# Tuning a nanobody against a Cytophagales thymidylate synthase

The surface this nanobody covered was mostly helical, with nonpolar side chains set among acidic ones and a short strand and loops at its edges. It belonged to a thymidylate synthase from Cytophagales, possibly just one domain of it.

Target sequence: MSTKYKLSDQQVSTSFSEESVILNHTKGTYYNLNEVGTLIWNVLQKQEADAPFLAEKVAEEYDVSAHECLPDIQSVLDDLVNEQLVEKIQ

Starting nanobody: EVQLVESGGGLVQPGRSLTLSCAASGFTVVLASMGWYRQAPGKQRELVAAILGDKTNYADSVKGRFTISRDNAKNSIYLQMNSLRPEDTALYYCAAKLFYGIFDKLYWGQGTQVTVSS

Folding the sequences together gives this model.
Amino acid sequence: MSTKYKLSDQQVSTSFSEESVILNHTKGTYYNLNEVGTLIWNVLQKQEADAPFLAEKVAEEYDVSAHECLPDIQSVLDDLVNEQLVEKIQ
Amino acid sequence: EVQLVESGGGLVQPGRSLTLSCAASGFTVVLASMGWYRQAPGKQRELVAAILGDKTNYADSVKGRFTISRDNAKNSIYLQMNSLRPEDTALYYCAAKLFYGIFDKLYWGQGTQVTVSS
């Protein structure tokens, strides 16, 4: 069963120009997401999701298969967990 | 490791054409905001062209003359430069903004020199 992810309570975010800016208000660090990262973020704002689900959403909008982008998606989720912007469920 | 390697620069006469290439590794180019920047002597580095997905964007000074493109199979982007002018003389850099990063961080290549001169 794939690990699901959700947005952390330790962040606030806003979007402009199809990109997003995230503040981890515990660390005081700002991050930005490009359009692809913003797509993933928007899905997580609406629901919990695992990496395969997010990869399928990316593949719907960009010229890449879900299989090809899954490693990229997993890597970014791991980074976002490490930065306390996203949490693993269970 | 993220790496960007530019090639294709050189000395050309005004009115001629060049194609720059940027080979990327460590990430999938279609998922990154990719771009070309240039820096002329004594000037600030400026955006020339950018591509993400099907969207492209160009500096006003190069519209109609330059075309950015992407080859997903080669994990590369290109800049086709037509009708070159002496004012296009600069060090040209490939740059990438990945999915996420610390605010305003870009990954940069080493640059490739373009010189337009008689």

Residues are numbered sequentially along each chain, not by an antibody scheme. All structures and outcomes were computed, so experiments might tell a different story.

At the start, the binder's CDR3 loop made backbone hydrogen bonds with target Y30, N32 and N34. CDR1 reached target V64 and D72, while CDR2 met target E18 and E35. Each design below was built on, and compared with, the best one so far, called the template.

## 1. F99R

As a variant of the template, F99R was a weaker predicted binder. In CDR3, F99 had rested against target V36, I40, D72, I73 and V76 and shared a backbone hydrogen bond with target N34. The variant could not be placed reliably, but a charged arginine probably suited this largely nonpolar patch poorly. F99 stayed.

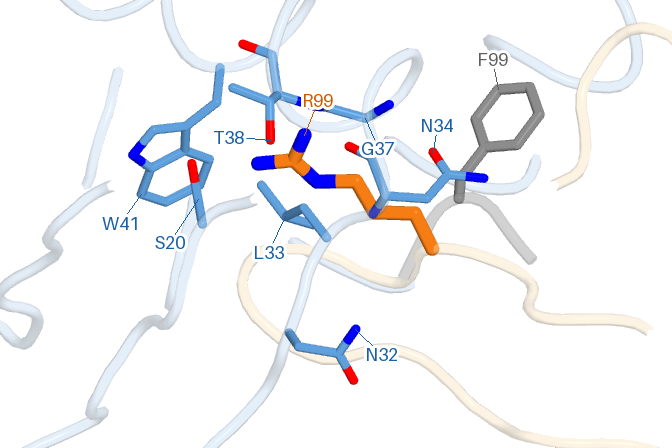
F99R laid onto the template's pose, with the old side chain gray, the new one orange, and target residues including N34, G37 and W41 blue. Throughout, dashed lines are the polar contacts of just the one model drawn; the text goes by what most predictions agree on, which may be fewer bonds.

## 2. F103Y

With F103Y installed, the nanobody was predicted to be a superior binder. This CDR3 residue kept its backbone hydrogen bond and packing with target Y30 but stopped touching target V21 and N32, while binder F99 gained contact with target G37. The added hydroxyl had no evident partner, so the contacts did not clearly explain the gain. This design became the template.

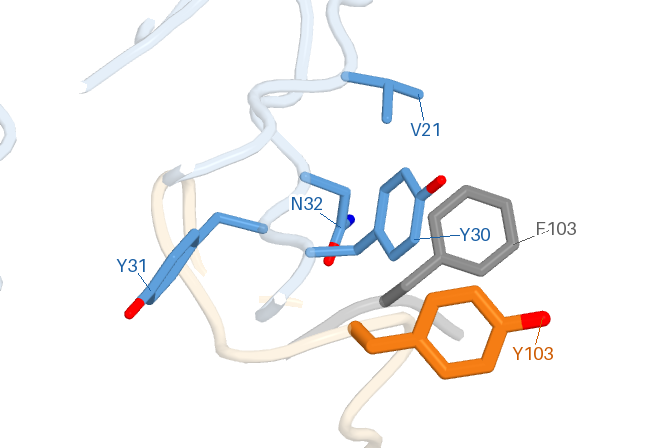
F103Y beside target V21, Y30, Y31 and N32.

## 3. T28R+V30Y

With T28R+V30Y in place, the binder was expected to hold the target less well. In CDR1, T28 had hydrogen-bonded to target D72 through both backbone and side chain, and V30 had leaned on target V64. No dependable pose emerged. Losing threonine's hydroxyl or adding bulk at either site could have been responsible, and the pair was dropped.

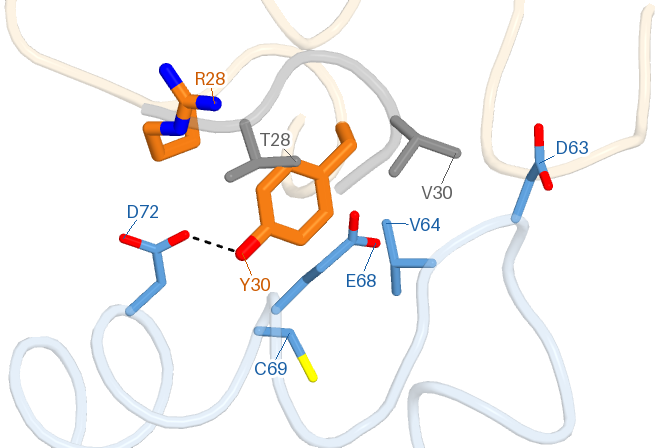
T28R+V30Y near target D63, V64, E68, C69 and D72.

## 4. V30R+F99Y

For V30R+F99Y, the modelled interface bound worse. Binder V30 had touched target V64, and binder F99 had covered the patch around target V36, I73 and V76. Both mutations brought polar groups to largely nonpolar contacts, a plausible cost, though the new geometry was uncertain and neither could be singled out. The template stood.

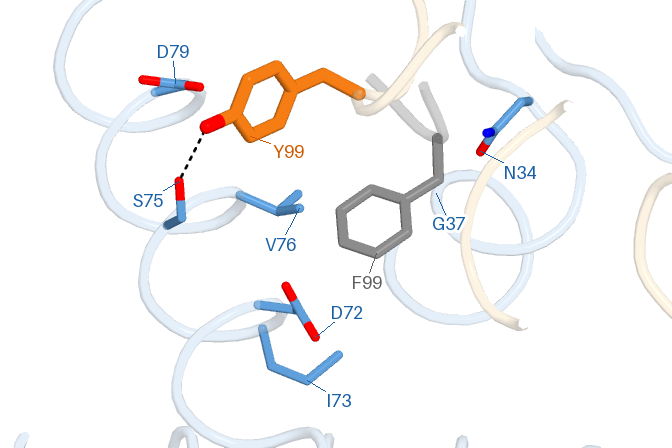
F99Y among target N34, G37, D72, I73 and V76.

## 5. G101N

Compared with the template, G101N produced about equivalent predicted binding. Asparagine preserved this CDR3 position's backbone hydrogen bond with target N32, although binder D104 lost its own bond to that residue. A main-chain interaction can survive a change of side chain, which may explain the tolerance. Glycine was retained.

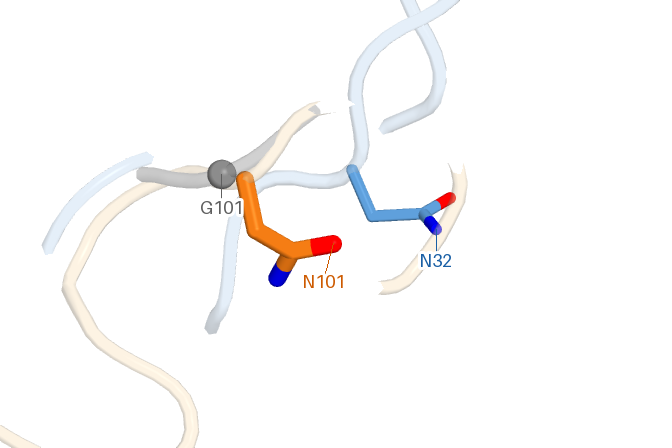
G101N next to target N32.

## 6. K55R+K97F

The K55R+K97F variant was a weaker binder in the predictions. K55 in CDR2 had formed salt bridges with target E18 and E35, and K97 in CDR3 with target E19. Arginine keeps the positive charge while phenylalanine removes it, making K97F the likelier suspect, but no trustworthy structure or single mutant confirmed that. Both lysines stayed.

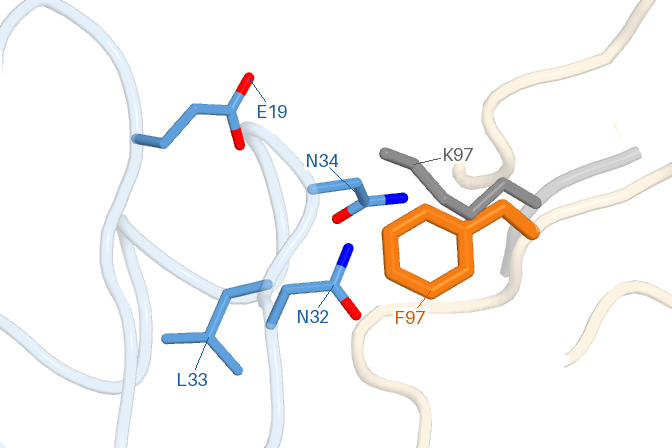
K97F near target E19, N32, L33 and N34.

## 7. Y100K

Carrying Y100K, the nanobody was modelled as an inferior binder. In CDR3, Y100 had spread across target Y31, L33, V76, D79 and L80. Where the lysine would settle was unclear, but its slim chain probably could not replace the ring's broad contact, even with an acid nearby. The mutation was discarded.

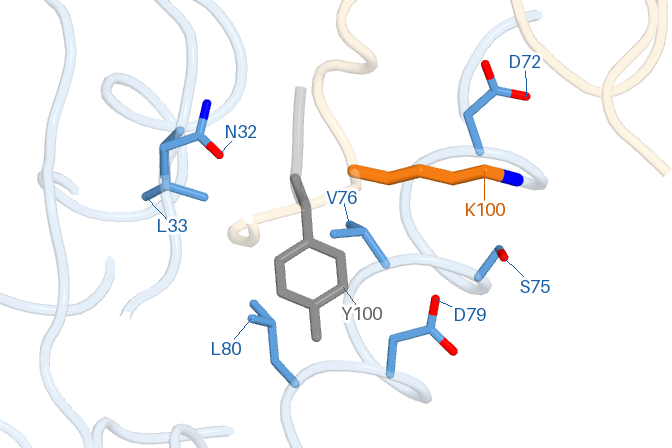
Y100K laid onto the template's pose, beside target L33, V76, D79 and L80.

## 8. L98Y+Y100R

With L98Y+Y100R in CDR3, the binder was expected to bind worse. Its L98 had only grazed target N34, whereas its Y100 had lain against target L33, V76, L80 and their neighbours. The variant lacked a reliable pose. The result echoed the lysine substitution at position 100, although L98Y may also have mattered, and neither mutation was kept.

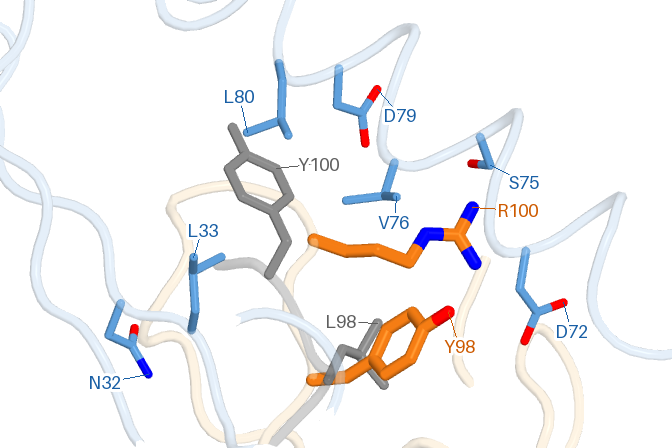
L98Y+Y100R laid onto the template's pose, near target N32, L33, V76 and D79.

## 9. F27R+Y103F

For F27R+Y103F, the computed interface bound far worse. F27 in CDR1 had just brushed target D72, and binder Y103 had engaged target Y30. The new contacts could not be established. Y103F undid the gain of design 2, and the larger drop suggested a further cost from F27R, perhaps through the shape of CDR1. The template was unchanged.

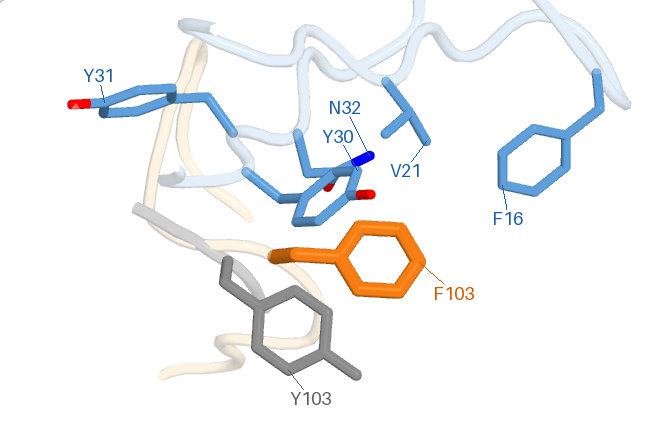
Y103F beside target F16, V21, Y30, Y31 and N32.

## 10. S33A

S33A produced looser predicted binding than the template. This CDR1 serine had made only glancing contact with target N34, and the alanine variant could not be positioned with confidence. The contacts did not explain the loss, though the hydroxyl may have supported the binder's own loops. Serine stayed.

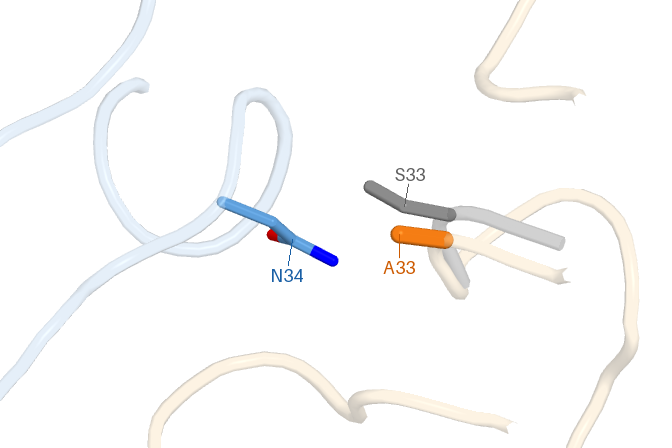
S33A next to target N34.

## 11. G53R+F99L

As a variant of the template, G53R+F99L was a far stronger predicted binder. In CDR2, G53 had scarcely reached target Y62. Arginine lay against that ring, formed a salt bridge with target E35 and hydrogen-bonded to the backbone of target E61. In CDR3, L99 gave up phenylalanine's contacts with target N34, D72, I73 and V76, sitting against target E35 and V36 with backbone hydrogen bonds to V36 and G37.

The whole pose shifted. Binder L31 left target N34 and V36 for V58 and Y62, binder V30 gained target D63, and binder L52 lost its packing against target E35. A long cation plausibly suited this acidic area, and the smaller leucine may have permitted the move, but neither was tested alone. Both entered the template.

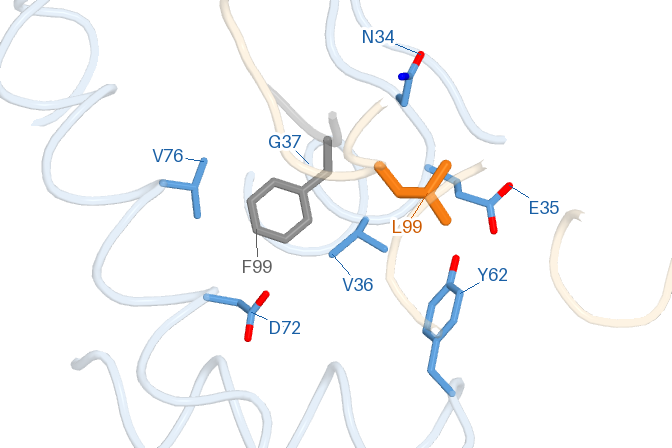
F99L among target N34, E35, V36, G37 and V76.

## 12. L31H

With L31H installed, the nanobody was predicted to be a far inferior binder. In the shifted pose, L31 of CDR1 had nestled against target V58, Y62 and D72. No convincing pose was found with histidine, whose flat, more polar ring probably fitted that site badly. Leucine was retained.

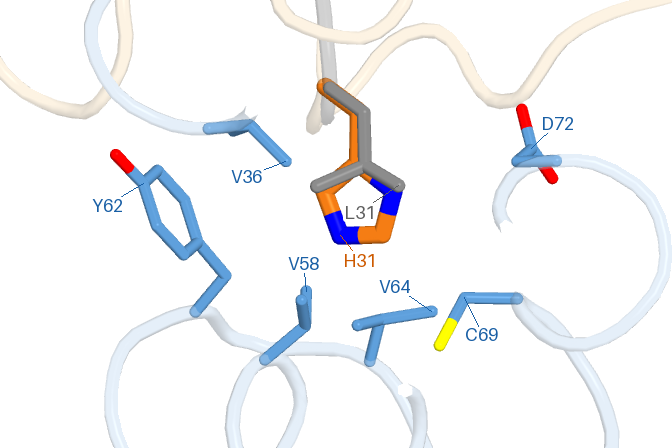
L31H laid onto the template's pose, among target V36, V58, Y62 and D72.

## 13. L52S+L106T

With L52S+L106T in place, the binder was expected to bind better. L52 in CDR2 had by now only skimmed target E35, and serine made no lasting contact. Neither did CDR3 position 106, before or after. Elsewhere, binder R53 gained a salt bridge with target E61, and framework N72 hydrogen-bonded to the backbone of target D63. The benefit therefore looked indirect and could not be assigned to either mutation. This design became the template.

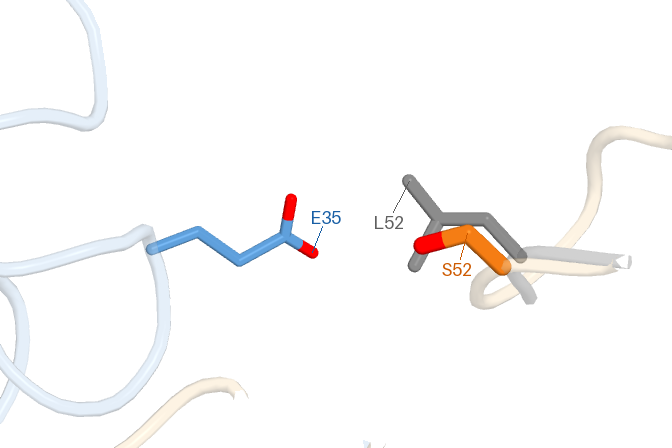
L52S next to target E35.

## 14. Y100W+G101R

For Y100W+G101R, the modelled interface bound far worse. Binder Y100 had contacted target V36, D72 and V76, with a hydrogen bond to D72. Tryptophan touched target S75 and V76 and lacked that bond. Binder R101, like the glycine before it, hardly met the target. Losing tyrosine's fit was a plausible cause, although the arginine could have contributed. A new backbone hydrogen bond from binder L98 to target N34 did not compensate, and the pair was dropped.

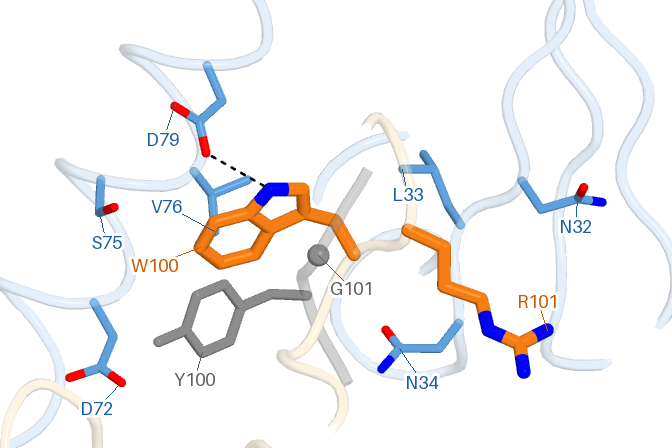
Y100W+G101R near target N32, D72, S75 and V76.

## 15. Y103N

Compared with the template, Y103N produced looser computed binding. In the shifted pose, binder Y103 had rested on target D79 and E83 and hydrogen-bonded to E83. Asparagine, probably too short to do the same, merely brushed target Y31 and N32. Binder I102 also lost target E83 and binder V30 lost target V64, although binder L98 gained a backbone bond to target N34. Tyrosine stayed.

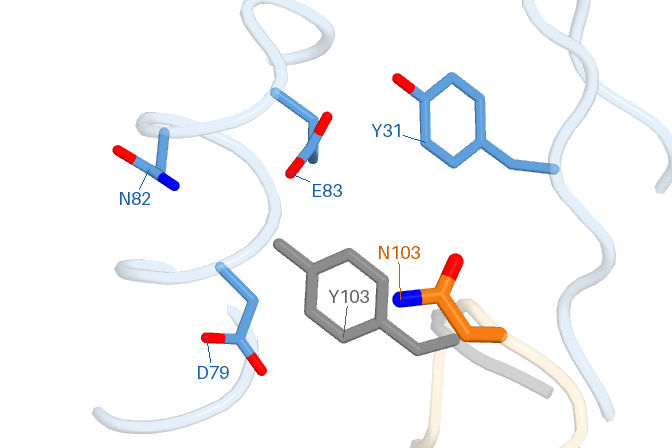
Y103N beside target Y31, D79, N82 and E83.

## 16. L31F+Y100D

The L31F+Y100D variant was a far weaker predicted binder. Binder L31 had fitted against target V58, Y62 and D72, and binder Y100 against target V36, D72 and V76. The new arrangement was uncertain. Phenylalanine may have crowded its site, while aspartate removed a ring and could have been repelled by target D72. Neither mutation was carried forward.

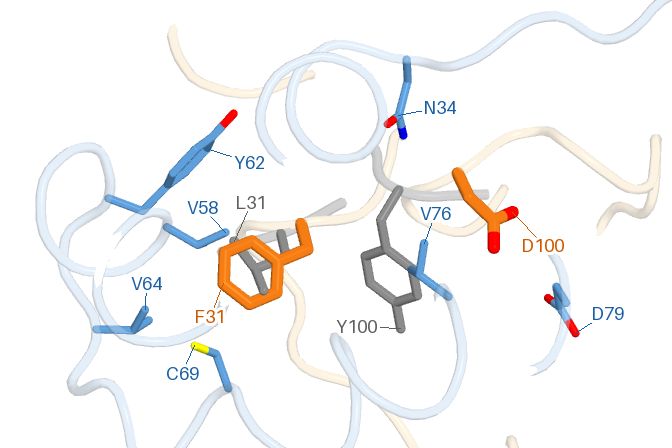
L31F+Y100D with target V58, Y62, V64, V76 and D79.

## The best design

Design 13 finished on top, carrying L52S+G53R+F99L+F103Y+L106T. It was predicted to bind far better than the start, and its interface was modelled with confidence.

Final nanobody: EVQLVESGGGLVQPGRSLTLSCAASGFTVVLASMGWYRQAPGKQRELVAAISRDKTNYADSVKGRFTISRDNAKNSIYLQMNSLRPEDTALYYCAAKLLYGIYDKTYWGQGTQVTVSS

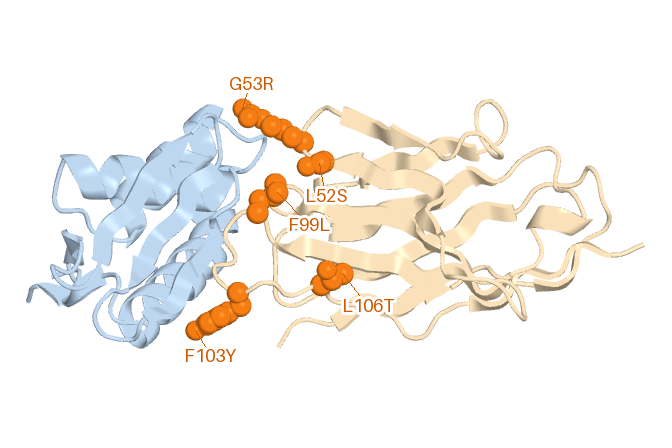
The final complex, with the target pale blue, the binder pale orange and the side chains that differ from the start as orange spheres.

## What this target wants

In CDR3, the predictions favored a nonpolar residue at 99, with leucine against target E35 and V36 in the best design. They favored tyrosines at 100 and 103, each combining ring packing with a hydrogen bond to an acid, target D72 and E83 respectively. Between them, binder I102 covered target L33, D79, L80 and E83.

In CDR1, the preferred set was T28 bonding to target D72, V30 against target V64, and aliphatic L31 against target V58 and Y62. In CDR2, a long, positive R53 reached target E61 and Y62, while framework N72 bonded to target D63. The evidence supported G53R+F99L and L52S+L106T only as pairs.

The predictions argued against charge at binder positions 99 and 100, histidine at 31, asparagine at 103 and alanine at 33. Although this surface was acidic, most designs that added positive charge lost predicted affinity. The exception placed arginine where glycine had contributed little contact, and kept the main packing positions nonpolar or aromatic.